The binder covered a patch of strands, flanking helices and loops on the DUF1330 domain-containing protein from Litoribrevibacter, a surface that mixed charged and hydrophobic side chains. The starting design was a helical minibinder of 86 residues. All structures and binding effects described here were computed, and would need experiments to confirm them.

Target sequence: MAYEIHVGVRVEDEAGYQAYREGMYPILQKYQGDFVFDLSVDKLLKSPLEEAVNRVFIIRFCDQAKKEAFFSDPEYLAVRQQYFEPSVGYSAMLRAYDVESGIEG

Starting binder sequence: DELRERFRRQFGLFGDSEEFEEFMDAMIDIYEEMKRKGPKSKEEFRREFREEYERKYRERFGGFDDLYIFVMHFLMRNYFRELERQ

Predicted complex (target, then binder):
Amino acid sequence: MAYEIHVGVRVEDEAGYQAYREGMYPILQKYQGDFVFDLSVDKLLKSPLEEAVNRVFIIRFCDQAKKEAFFSDPEYLAVRQQYFEPSVGYSAMLRAYDVESGIEG
Amino acid sequence: DELRERFRRQFGLFGDSEEFEEFMDAMIDIYEEMKRKGPKSKEEFRREFREEYERKYRERFGGFDDLYIFVMHFLMRNYFRELERQ
């Protein structure tokens, strides 16, 4: 059963964030993950978050085990530490769930 | 305990187990220790938070590596908001 993670972030350093995306994407693919949506957000109209976000994306893995492996991969963690952490001032996991087509919780 | 309630509200969709509660307590333990050490930059916060997490908790709570960055950012924001009020 596929697994999706909805993430919102506030990117503060666009160049650093682009470096993060370039570094992480091959690693994401190694674990059969990919972006389903990748959105630049101009204005937040309704949100339960304590901070504004300007980027929202959904990453899909074929299962939770692949998601867990990706997020614990030392190469990914190094990329996240070097590029994501300094470039992003706020991040939130908005939703995460198993995906079966046609049913919403 | 307002912090714990906000933490649960933000992250409870991803787990509400005893293990999640222990993870939350561990992350808040690091946060409280950092508050006692006085003002620091965002870079210092990120580095010191990671060092303490890896030293004290990661072996036990590494199953939450996917939440780590979101939790660290949540706590970092709270830290600097509190500093701005002083």

Trial 1 made the mutation I69L in binder helix 4, where I69 lay against target R80, F84 and E85. Predicted affinity went down, and the starting design remained the current lead. The variant could not be placed reliably on the target. Since leucine and isoleucine are equal in size, side-chain shape probably mattered here.

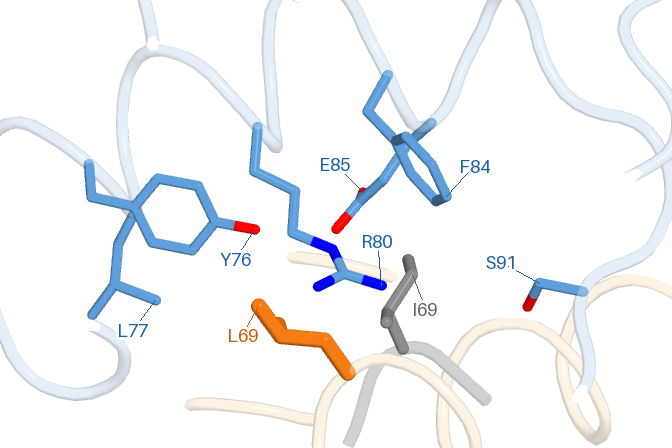
I69L near target R80, F84 and E85, with the old side chain in gray, the new one in orange and target residues in blue. Dashes in these pictures mark polar contacts in a single prediction; the discussion ignores those that don't recur across predictions.

Trial 2 tested Q10R+R77Y. In helix 1, Q10 hydrogen-bonded to target Y90, while R77 in helix 4 formed a salt bridge with target E51. The binder bearing both mutations was predicted to engage the target more tightly, and became the current lead. R10 kept the Y90 bond and added a salt bridge to target E50, and Y77 rested against E50 and E51. Binder H73 shifted from target F84 and V88 toward S91, and binder L67 lost contact with target M93. The new charge pair plausibly helped, but neither mutation was tested alone.

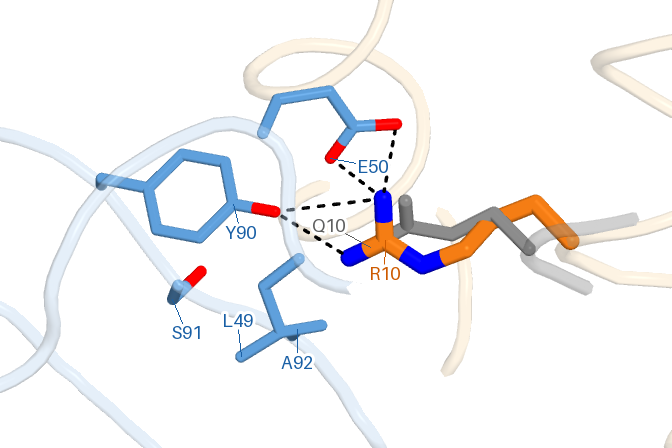
Q10R beside target L49, E50 and Y90.

Trial 3 introduced H73K in helix 4. H73 touched target Y90 and S91, hydrogen-bonding to the backbone and side chain of the serine. The predicted consequence was greatly weakened binding, and the mutation was dropped. No dependable bound structure emerged. A flexible, charged lysine probably could not reproduce the hydrogen-bond geometry of the histidine ring.

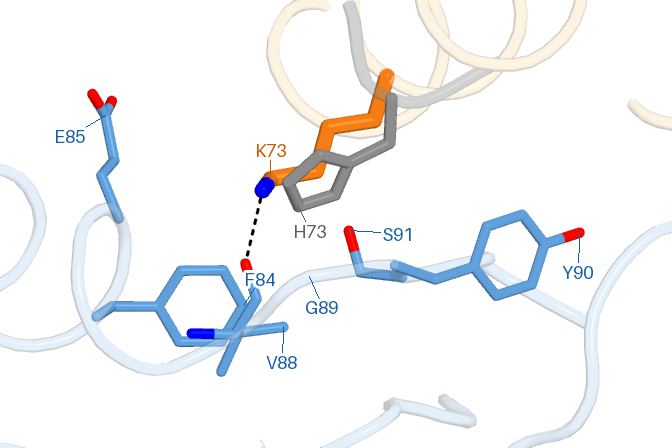
H73K near target V88, G89, Y90 and S91.

Trial 4 made F70P in helix 4, replacing a ring that contacted target V7, S91, A92 and M93. Modelled binding under F70P was improved, and the mutation was carried forward. P70 touched only S91, while binder D66 gained contact with M93. The contacts did not readily explain the gain, particularly as proline often disrupts helices, although a smaller residue may have let the helix settle better against the strand.

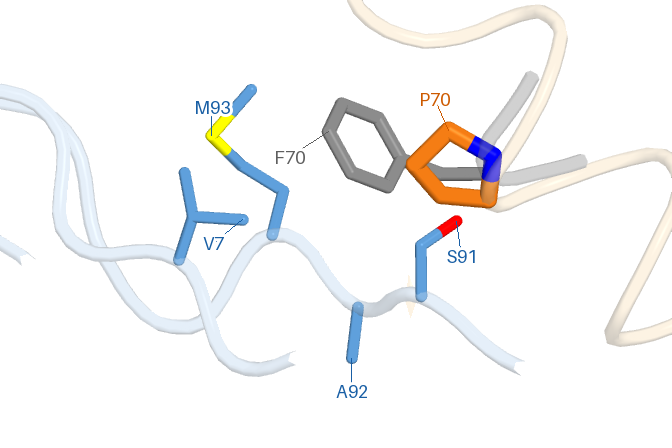
F70P with target V7, S91, A92 and M93.

Trial 5 combined F14L+I69M+H73S. F14 in helix 1 lay along target M93 through A96, I69 met target R80, F84 and E85, and H73 engaged target Y90 and S91. Computed affinity fell, so the current lead stood. L14 had no lasting contact, whereas M69 kept the partners of isoleucine. S73 retained Y90 and the S91 backbone bond but lost the side-chain bond. The losses at either position 14 or 73 could have been responsible.

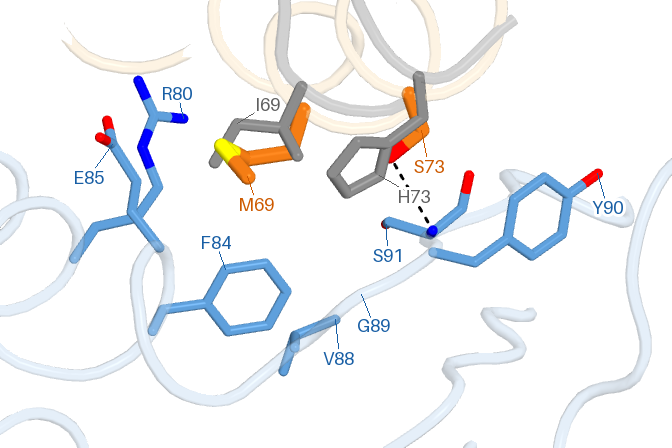
I69M and H73S among target R80, F84, E85, Y90 and S91.

Trial 6 applied H73S alone, again replacing the ring that bonded to target S91. This binder was predicted to engage the target far less tightly than the current lead, and was set aside. Its placement was uncertain, unlike that of the triple mutant. Serine therefore seemed a poor substitute whose cost depended on the accompanying mutations.

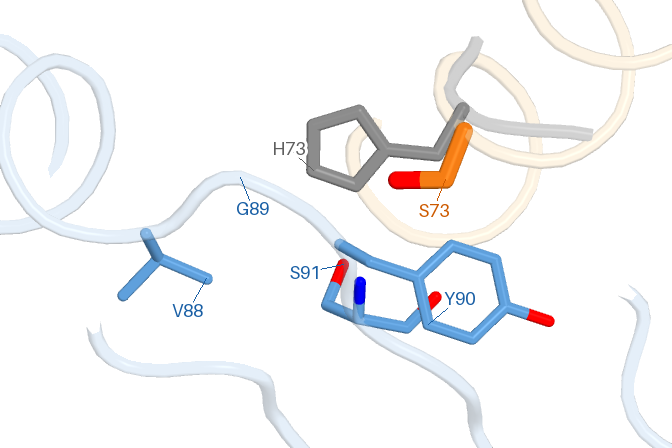
H73S laid onto the earlier design's pose, beside target V88, G89, Y90 and S91.

Trial 7 tested Y77W, where the tyrosine rested on target E50 and E51. The computed consequence was much weaker binding, and tyrosine was retained. The variant had no reliable pose, possibly because the larger indole did not fit beside this loop.

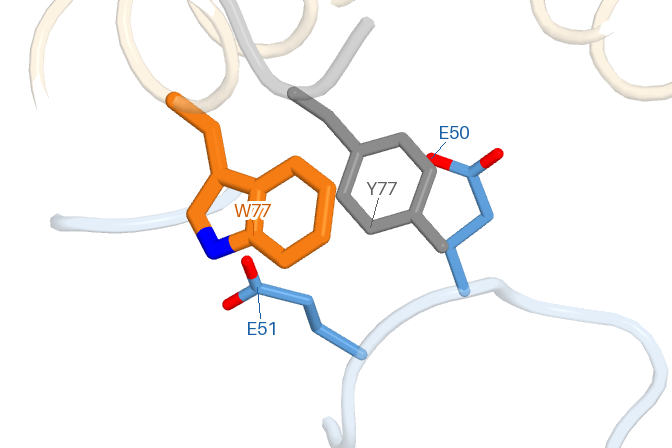
Y77W next to target E50 and E51.

Trial 8 made Y77V at the same contact with target E50 and E51. Predicted binding was roughly preserved, and the current lead was unchanged. V77 touched both glutamates as well as target Y90, suggesting that the site did not require an aromatic ring.

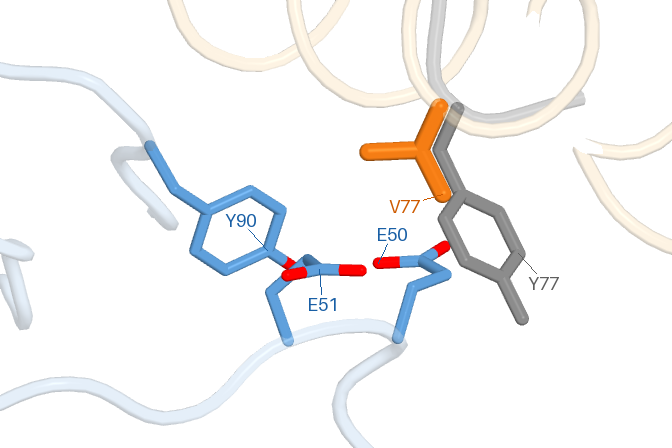
Y77V with target E50, E51 and Y90.

Trial 9 introduced D66L in helix 4. D66 formed a salt bridge with target K67 and contacted target F71 and M93. Predicted affinity dropped sharply, and the mutation was discarded. L66 touched the same residues but could not pair with the charge of the lysine, so the missing salt bridge was the likely cause.

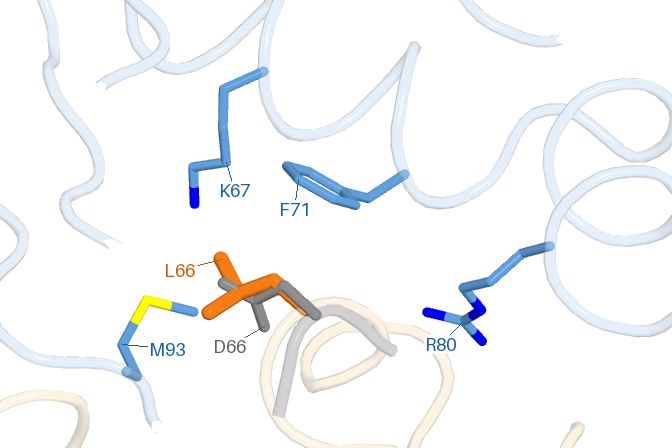
D66L among target K67, F71, R80 and M93.

Trial 10 combined L67W+H73V+Y77K in helix 4. In the current lead, L67 touched target M93, H73 engaged target Y90 and S91, and Y77 met target E50 and E51. The resulting binder was expected to hold the target far less tightly and was not kept. Its contacts could not be assigned with confidence. Valine cannot make the side-chain hydrogen bonds of histidine, but the other mutations may also have contributed.

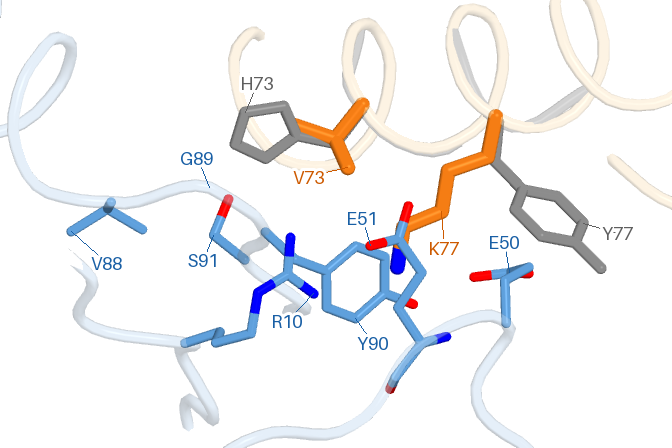
Y77K and H73V laid onto the earlier design's pose, near target E50, E51, Y90 and S91.

Trial 11 made R10P, replacing the binder arginine that paired with target E50 and hydrogen-bonded to target Y90. The modelled consequence was severely weakened binding, and arginine stayed. No trustworthy complex was obtained. Proline can make neither interaction and may also have distorted helix 1.

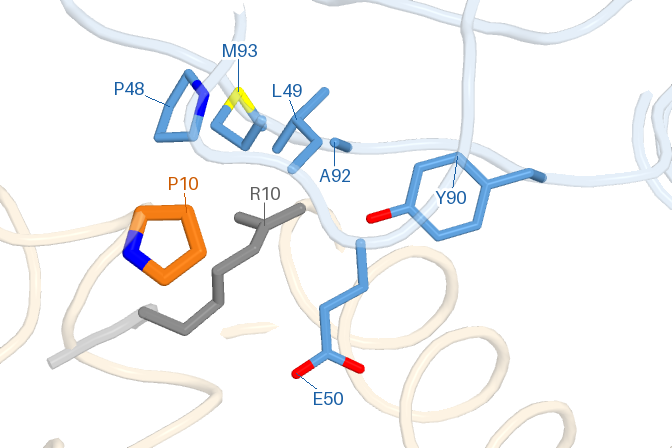
R10P near target L49, E50 and Y90.

Trial 12 tested L67Y, where the leucine lay against target M93. Predicted binding under this mutation was strongly impaired, and it was rejected. Y67 still touched M93, while binder F14 lost contact with target A96. This small change did not explain so large a decline, although the bulkier, more polar ring may have disturbed nearby packing.

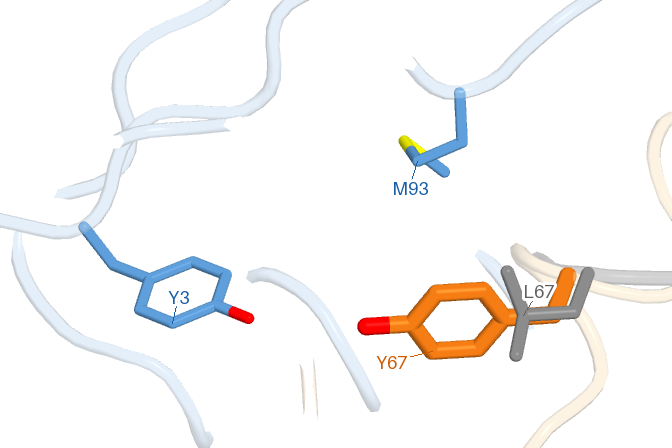
L67Y beside target Y3 and M93.

Trial 13 introduced R9E+G15D, in helix 1 and a binder loop, at positions without persistent target contacts. Computed affinity went down, and neither mutation was kept. The new residues also stayed clear of the target, and binder D66 lost contact with target M93. Added negative charge might have been unfavorable near the acidic target loop, but the contacts gave no clear explanation.

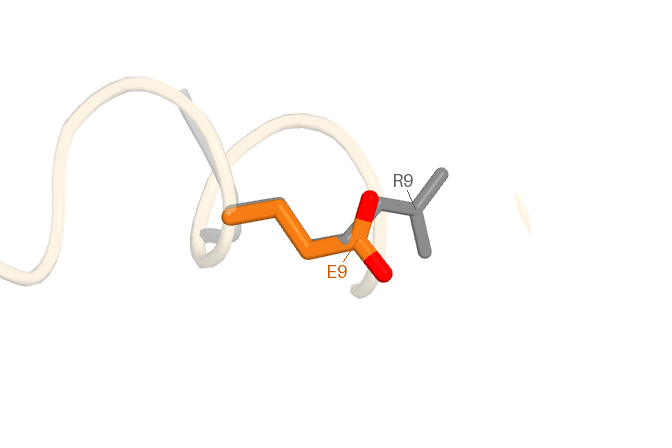
R9E, with no target residue close enough to be drawn.

Trial 14 applied I69M alone, at the contact with target R80, F84 and E85. The binder bearing I69M was predicted to engage the target more tightly, and became the current lead. M69 kept the same partners, binder H73 gained contact with target G89, and binder R50 no longer sat close to the similarly charged target R80. Flexible, unbranched methionine may have fitted better than isoleucine or leucine. In trial 5, its benefit had presumably been masked by the other mutations.

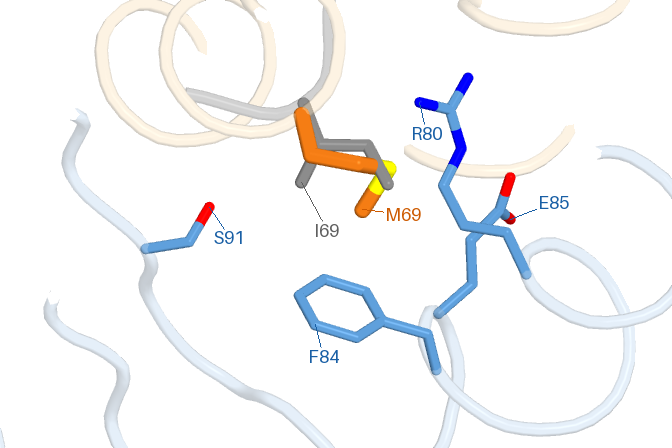
I69M with target R80, F84, E85 and S91.

Trial 15 combined R58Y+D65M+H73L. R58, in a binder loop, hydrogen-bonded to the backbone of target S72. D65 in helix 4 touched target F71 and bonded through its own backbone to target R80, while H73 engaged target G89 through S91. The predicted consequence was a large loss of binding, and the set was dropped. The variant lacked a well-defined pose. Losing H73 was a plausible cause given the earlier trials, although its share could not be separated.

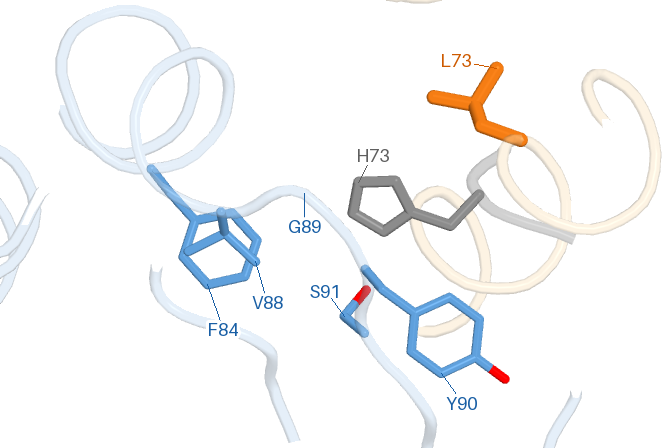
H73L laid onto the earlier design's pose, near target F84, G89, Y90 and S91.

Trial 16 tested R58M+G62P+N78H. R58 bonded to the backbone of target S72, whereas G62 in the binder loop and N78 in helix 4 had no stable target contacts. Modelled binding was improved, and all three mutations were carried forward. M58 and H78 made no sustained contact, P62 only grazed target E68, and binder D65 lost its backbone bond to target R80. The contacts did not account for the gain. Proline may have stiffened the loop, but no mutation was isolated.

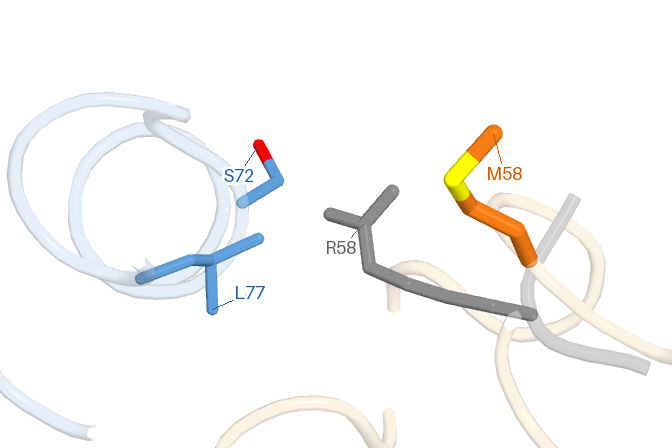
R58M near target S72 and L77.

The best design overall carried Q10R+R58M+G62P+I69M+F70P+R77Y+N78H. It was predicted to bind far better than the starting design, and its interface was modelled with confidence.

Final binder sequence: DELRERFRRRFGLFGDSEEFEEFMDAMIDIYEEMKRKGPKSKEEFRREFREEYERKYMERFPGFDDLYMPVMHFLMYHYFRELERQ

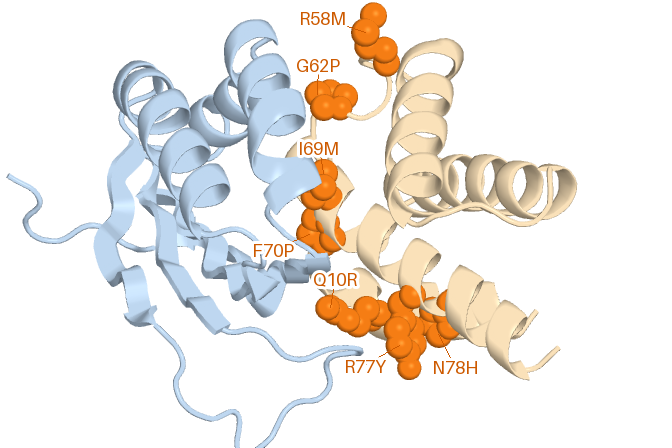
The whole final complex, with the target in pale blue, the binder in pale orange and side chains that differ from the start as orange spheres.

Taken together, the predictions favored an interface carried by binder helix 4. It offered aspartate at 66 to target K67, leucine at 67 to target M93, methionine at 69 to target R80, F84 and E85, and histidine at 73 for hydrogen bonds to target S91. Proline was preferred to phenylalanine at 70, and either tyrosine or valine served at 77 beside target E50 and E51. Helix 1 supplied arginine at 10 for E50 and phenylalanine at 14 along target M93 through A96, while R50 in helix 3 paired with target E85.

The predictions disfavored every variant that replaced binder H73, as well as leucine at 66 or 69, tyrosine at 67, tryptophan at 77, proline at 10 and the acidic pair at 9 and 15. Across this surface, they favored matched charges, preserved hydrogen bonds to S91 and side chains of suitable shape over added bulk.